Designing a small binder for a flavodoxin

This site on a flavodoxin from Burkholderiaceae poses a mixed chemical problem. It offers a strand edge with backbone groups to pair, nonpolar side chains to cover, and charged helices on either side. A binder has to bury the greasy parts without stranding the charges. Every structure and outcome here is a computer prediction, and none has been measured.

The target sequence: MAENLVIFYSRTGTTRQAAEMLGSRLGWRVVELRDAVSRAGWWGDLRCVLDNRLGRKVGYRYDGPPLDTCGSVVVMAPVWVEHLAAPMRSFLQDQSSYKGPLAAIAVMAARGGFRAAEEVATAMGRPPHPAMVLLQQQVTTGEAKADLDEFARILQRDPRAGDAAPRSAWLSPNEA

The starting binder, 63 residues long: GVSFEPRKVPGLFYFSVAAIESDEASERSQAMIKFFPASPDGDEIADEALDELDEWIEYYRSR

Predicted starting complex, target first:
Amino acid sequence: MAENLVIFYSRTGTTRQAAEMLGSRLGWRVVELRDAVSRAGWWGDLRCVLDNRLGRKVGYRYDGPPLDTCGSVVVMAPVWVEHLAAPMRSFLQDQSSYKGPLAAIAVMAARGGFRAAEEVATAMGRPPHPAMVLLQQQVTTGEAKADLDEFARILQRDPRAGDAAPRSAWLSPNEA
Amino acid sequence: GVSFEPRKVPGLFYFSVAAIESDEASERSQAMIKFFPASPDGDEIADEALDELDEWIEYYRSR
Repeated sequence: MAENLVIFYSRTGTTRQAAEMLGSRLGWRVVELRDAVSRAGWWGDLRCVLDNRLGRKVGYRYDGPPLDTCGSVVVMAPVWVEHLAAPMRSFLQDQSSYKGPLAAIAVMAARGGFRAAEEVATAMGRPPHPAMVLLQQQVTTGEAKADLDEFARILQRDPRAGDAAPRSAWLSPNEA
Repeated sequence: GVSFEPRKVPGLFYFSVAAIESDEASERSQAMIKFFPASPDGDEIADEALDELDEWIEYYRSR
């Protein structure tokens, strides 16, 4: 009944590549969160910087199912200027009523991924489980495959089984 | 090795703890992150979460 989703935002394609790898590994539907305004070129770069520095709610287009009909959701987005990319932050702020299993991946060029992961928690009012930070270069070179496989293994356990206590040292960090 | 970096999460009563691969074989900054509830005054990870934190740390040290 309930669909599981990988929802990603990607400006330049790196996060899309990671989302497609993860979605294929999990067998989950991959849905792209799109810009409502152009972020191409020099003026697009400036818009990204300002939106993230000022923390403004920005427009986005989401063509996926309502999250309250979904089983599990992974959100994936790049880091802009040490913060979660504004379109994903804005989307999550609109989804704060979603109480289902939530996991997150931030894709960074060099830094800010930990803050971006924390911003998923702040936007949703609760932490994601699991959460991971990847470097863009590791995604583009394929080096991130092992990390995405581990993330997928953690997700394939049922995070909603409230009675599935942390029983083993081999359980995922989210169940321990 | 693996290092662990706790951070207070702004606006929530949680700490995030990153398990960071830091040995010579890795040039990357990938990390797994888990969130733990904060103490009532927000200054440290809550006592009731310490067993879970220890188990999480051990998982990453032993793999």

In the starting model, the binder's third strand pairs with the target's backbone at A131 and V133, while binder residues A18, I20, A31 and I33 gather around target F114. Mutations always refer to the binder, and each variant is compared with its parent, the best design so far.

R7H+Y14L alters an arginine that lies against target F114 and forms a salt bridge with E118, and a tyrosine resting on target P127. Predicted binding is far weaker. The complex cannot be modelled reliably, but histidine is shorter and mostly neutral, so it probably cannot sustain the bridge, and leucine offers the proline no ring.

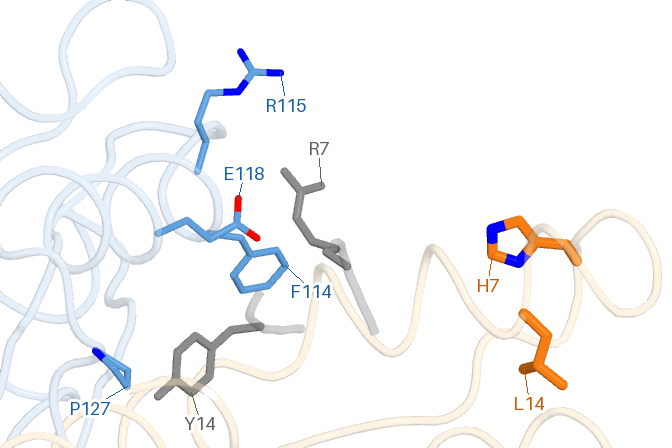
R7H+Y14L laid onto the parent's pose near target F114, R115, E118 and P127, with old side chains gray, new ones orange and target residues blue. Only one of the repeated predictions is pictured each time, with dashes for its possible hydrogen bonds; only those that persist from model to model count as bonds in the text.

V9R+L12T changes two loop residues, the valine touching target E118 and the leucine covering target A121 and G125. Predicted affinity decreases sharply. No dependable placement emerges. A charged arginine and a small polar threonine may be poor covers for this largely nonpolar patch.

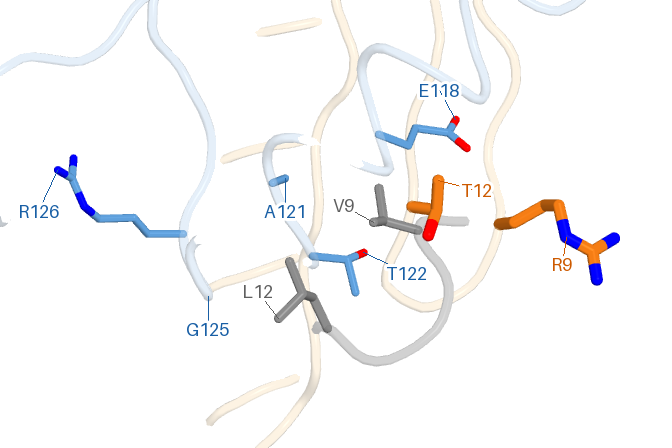
V9R+L12T overlaid on the parent's pose, with target E118, A121, T122, G125 and R126.

R7N+P10Q replaces the bridging arginine and a proline whose backbone hydrogen-bonds to target T122. The variant is predicted to bind much worse. Its position is again uncertain. Asparagine has no charge to offer target E118, and losing the proline may loosen the loop.

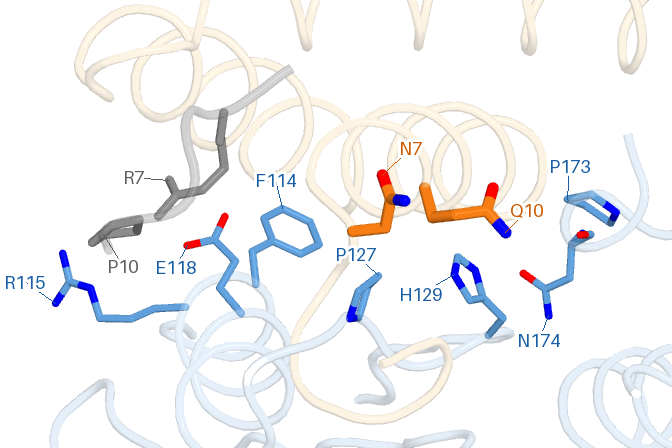
R7N+P10Q on the parent's pose, near target F114, R115, E118 and P127.

Q30S shortens a loop glutamine that leans on target D147. Predicted affinity increases, and this variant becomes the parent. The binder resettles, with the serine touching target L134 and hydrogen-bonding to D147, while binder L12 gains target T122. A smaller side chain plausibly allows a closer fit beside the paired strands.

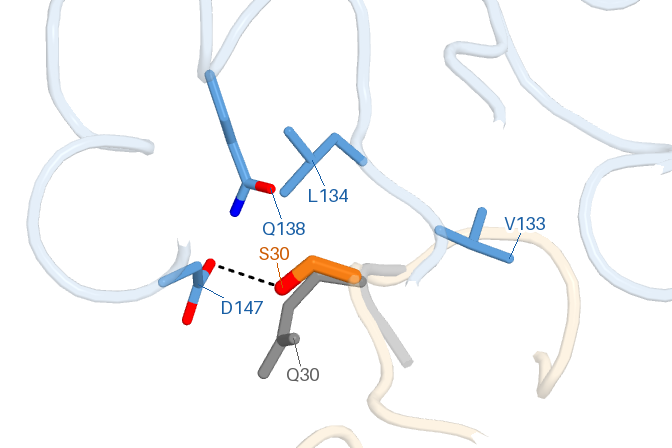
Q30S with target V133, L134, Q138 and D147.

S26L+F35W changes a serine with no lasting target contact and a phenylalanine nestled among target E118, A121, P127 and P128. Predicted binding is weaker. The leucine reaches target F114, and the tryptophan trades A121 for A117 and A131. However, the binder moves, and its V9 contact and P10 hydrogen bond disappear, suggesting that added bulk displaces that loop.

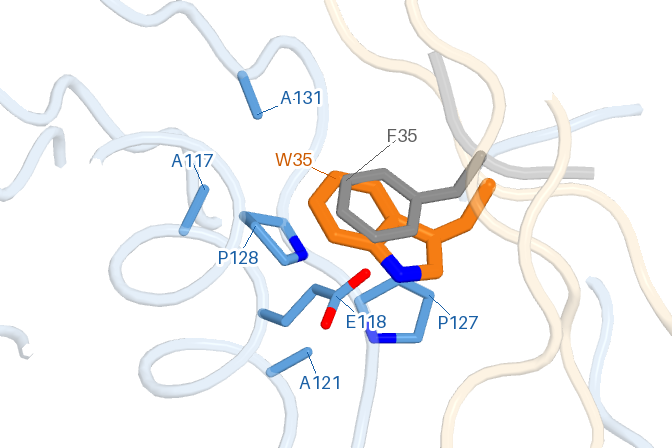
F35W among target A117, E118, A121, P127, P128 and A131.

S29D+D47P alters a serine that grazes target M108 and L135 and a helix aspartate away from the interface. This design is predicted to bind better and takes over as parent. The new aspartate only brushes target M108, F114 and V133, the proline stays clear, and binder S30 loses its hydrogen bond. These contacts do not explain the gain.

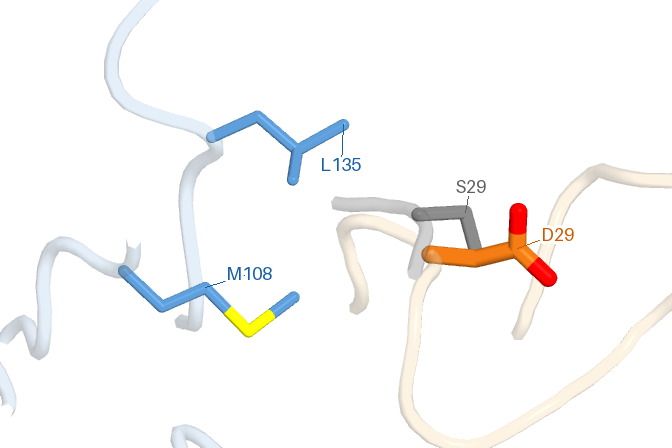
S29D beside target M108 and L135.

I20M+A31W enlarges two residues lying against target F114, with the alanine also pairing its backbone with target V133. Predicted affinity falls steeply. Both still touch F114, the pairing survives, and the tryptophan adds target M108 and L135. Yet the binder is displaced, and its E27 leaves F114. The cluster may have no room for so much bulk.

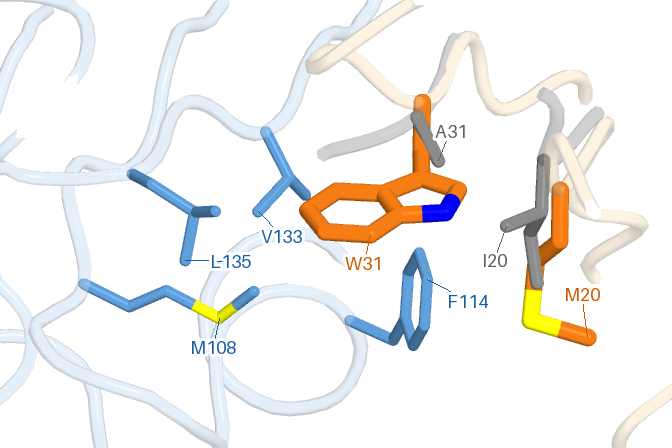
I20M+A31W with target M108, F114, V133 and L135.

K34F replaces a third-strand lysine that rests against target H129. Predicted binding is essentially unchanged, so the parent stays. The ring meets target P130, and binder M32 and W56 gain nonpolar contacts, but binder F35 loses target A121 and R7 lies less closely against E118. Gains and losses seem to cancel.

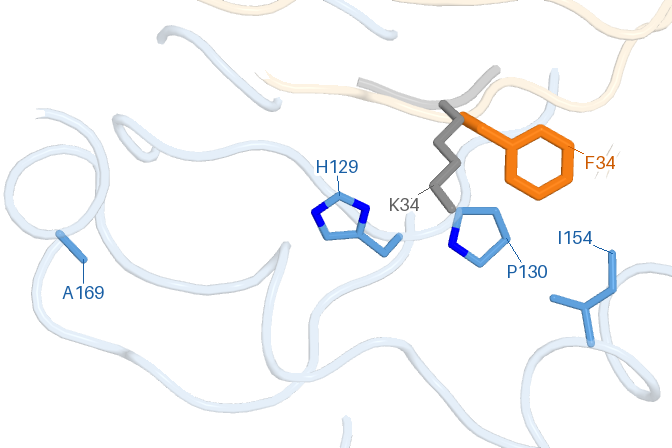
K34F near target H129, P130, I154 and A169.

F35V+R63N changes the phenylalanine between target A121 and P127, along with the terminal arginine that forms a salt bridge with target E150. The pair is predicted to bind far worse. No trustworthy complex results. Valine probably underfills the hollow, and asparagine cannot keep the charge pair.

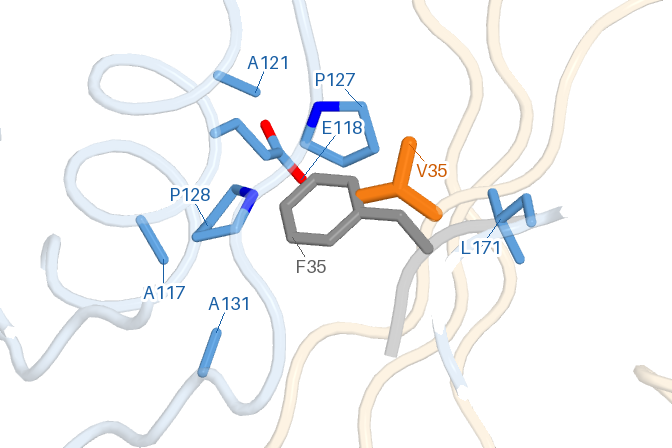
F35V laid onto the parent's pose, near target E118, A121, P127 and P128.

Y14Q+Y60K swaps out the tyrosine on target P127 and another that, in this parent, hydrogen-bonds to target E150. Predicted binding is much weaker. Glutamine still touches the proline and lysine makes a salt bridge with E150, but the binder slips and loses its P10 hydrogen bond. Flexible chains may position it less well than rings do.

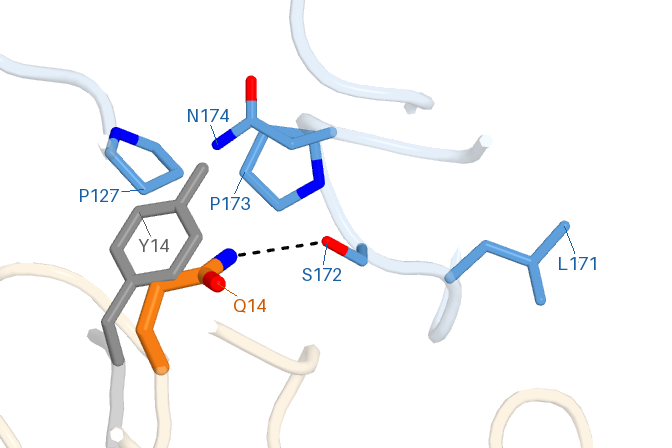
Y14Q with target P127, L171, S172, P173 and N174.

S22G+D43N changes a second-strand serine and a loop aspartate, neither in regular contact with the target. Predicted binding is stronger, and both mutations are carried forward. The binder adjusts its position, though neither new residue engages the target. Any effect is presumably indirect, perhaps through backbone freedom or reduced negative charge.

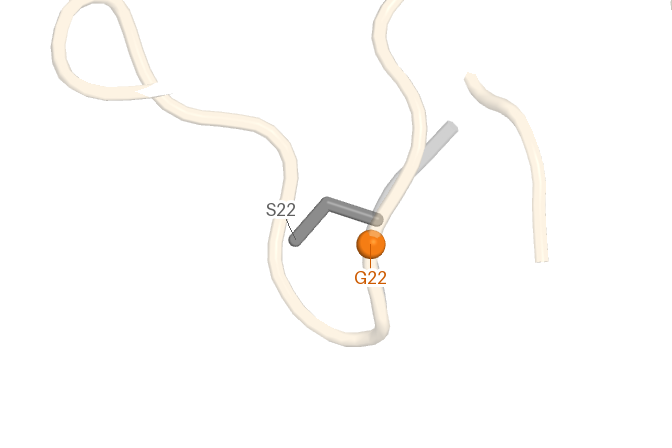
S22G, with no target residue close enough to draw.

E21D trims a second-strand glutamate that also stays off the target. Predicted affinity decreases. The aspartate makes no contact either, so the interface offers no explanation. Aspartate is generally a poorer strand former, which may unsettle the binder's sheet.

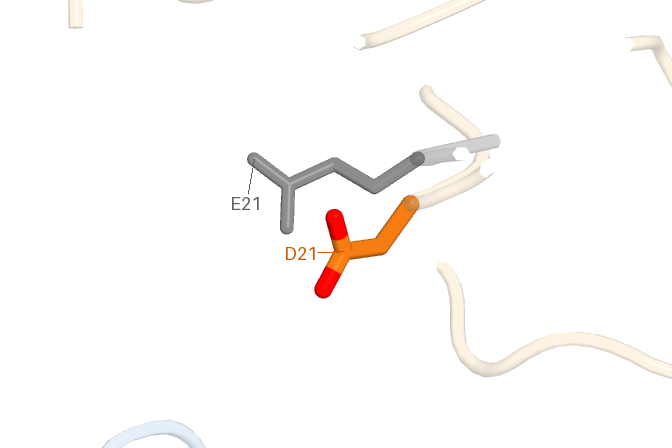
E21D, with no target residue near enough to show.

E5A+K34F removes a glutamate that skims target F114 and again replaces the lysine at target H129. The result is predicted to bind worse. Alanine makes no contact, while the ring finds target P130 and binder M32 gains P130, F151 and I154. Binder F35 again loses target A121, a possible cost, though the two mutations cannot be separated here.

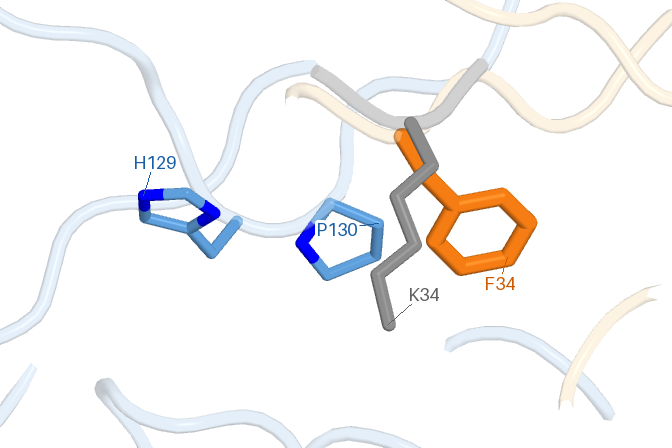
K34F beside target H129 and P130.

R63H changes only the terminal arginine, which pairs with target E150 while sitting near the like charge of target R153. Predicted binding weakens. Histidine holds no contact with the target, so the salt bridge appears to be worth more than the nearby repulsion costs.

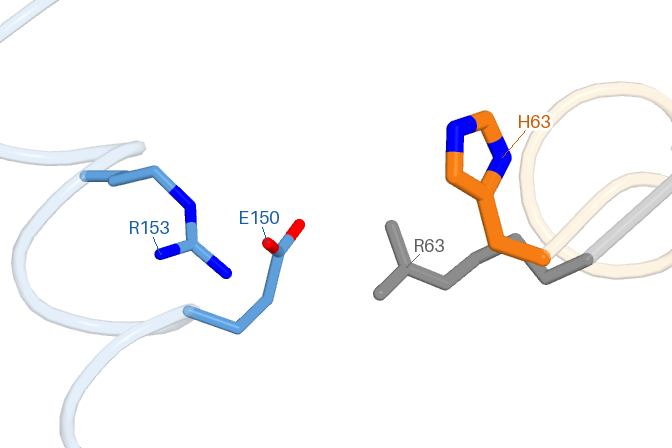
R63H with target E150 and R153.

R7W+S62T replaces the arginine spanning target F114 and E118, plus a helix serine outside the interface. Predicted affinity drops greatly. Tryptophan only grazes E118 and threonine stays clear. The binder repositions, and its P10 and L12 lose their contacts with target T122. As in the other variants at position 7, the missing charge pair is a likely cause.

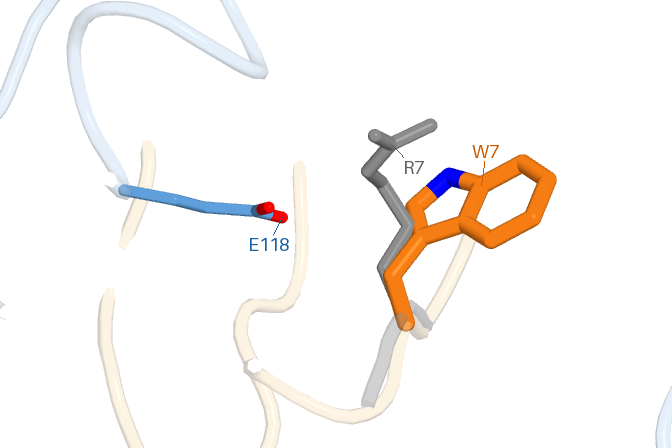
R7W near target E118, with the parent laid onto the variant's pose.

S30F+Y59N alters the serine now lightly touching target V133, L134, L135, Q138 and D147, and a tyrosine hydrogen-bonded to target E150. This variant is predicted to bind much worse. The ring contacts target M132 and D147, asparagine loses the hydrogen bond, and the shifted binder gives up its E27 and K34 contacts. Crowding at position 30 would fit the Q30S result, but the lost tyrosine may matter as much.

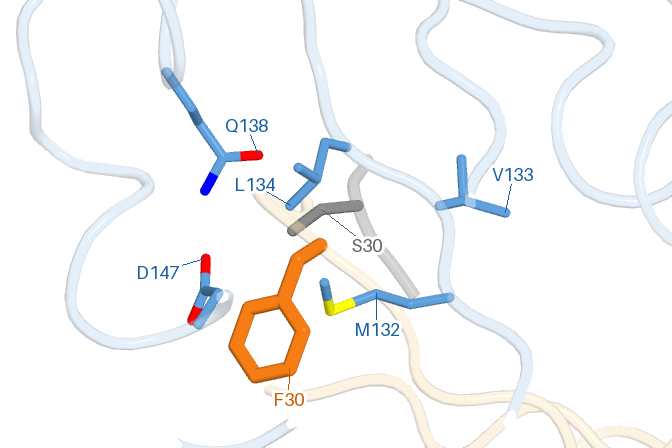
S30F among target M132, V133, L134, Q138 and D147.

R28F+F35Y changes an arginine near the like-charged target R111 and the phenylalanine touching target E118, A121, P127 and P128. Predicted binding is far weaker. F28 spreads over target M108, F114, V133 and L135, but Y35 keeps only the prolines, and binder R7 and V9 lose contacts as the chain moves. The new ring may wedge the binder aside, or the hydroxyl may fit the hollow badly.

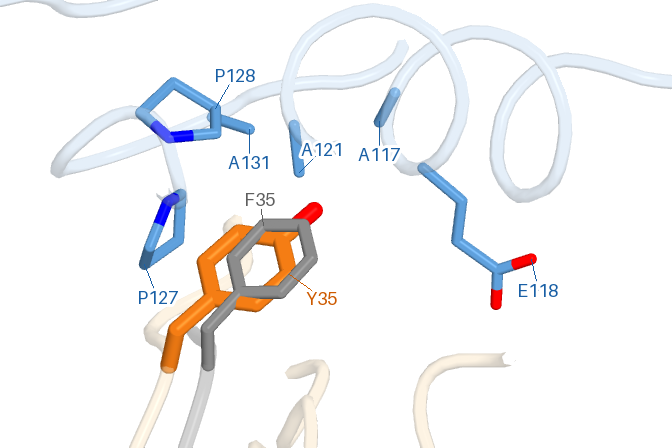
F35Y with target A117, E118, A121, P127, P128 and A131.

K34F, tried alone on the current parent, once more removes the lysine lying along target H129. Predicted affinity decreases. The ring meets target P130 and binder M32 gains nonpolar partners, while binder F35 loses target A121. That trade, neutral on an earlier parent, seems unfavorable here, and E5A is not needed to produce a loss.

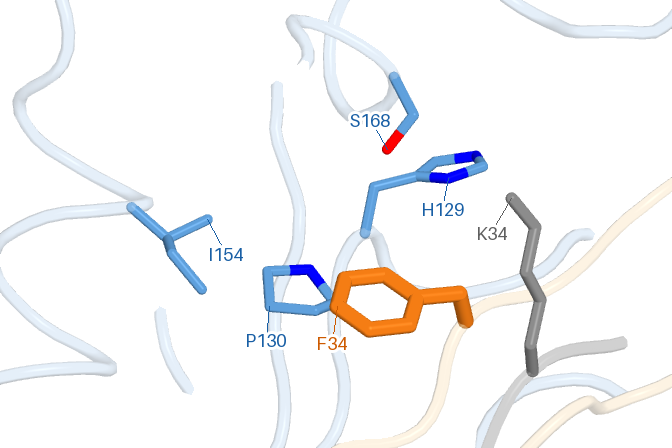
K34F near target H129, P130, I154 and S168.

The best design overall carries S22G+S29D+Q30S+D43N+D47P. It is predicted to bind far better than the starting binder, with a confidently modelled interface.

Its sequence: GVSFEPRKVPGLFYFSVAAIEGDEASERDSAMIKFFPASPDGNEIAPEALDELDEWIEYYRSR

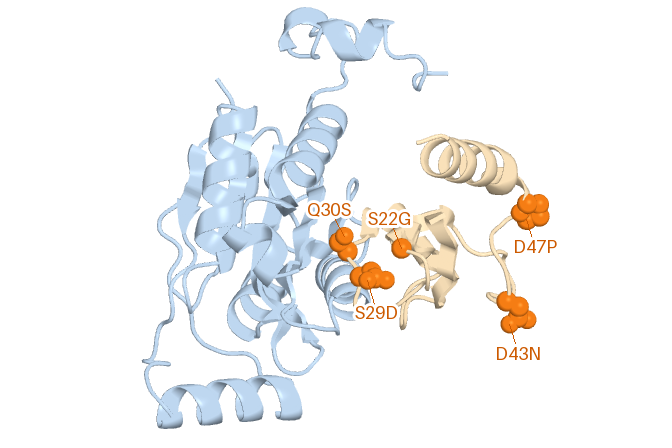
The final complex, with the target pale blue, the binder pale orange and side chains that differ from the start as orange spheres.

For this target, the predictions favor a binder strand paired with target A131 and V133, and compact nonpolar side chains at binder positions 18, 20, 31 and 33 around target F114. The helix bearing target E118, A121 and T122 is met by binder V9, P10, L12 and S16, while binder F35 and Y14 lay rings against target P127. Arginines at binder positions 7 and 63 suit target E118 and E150, with Y59 adding a hydrogen bond to the latter. Position 30 appears to prefer a small polar residue, and position 34 lysine over phenylalanine.

The predictions argue against giving up either salt bridge, shrinking the nonpolar anchors, or adding large rings around target F114, where extra contacts come with a displaced binder. Only positions 21, 30, 34 and 63 are mutated alone, so the other preferences are more tentative.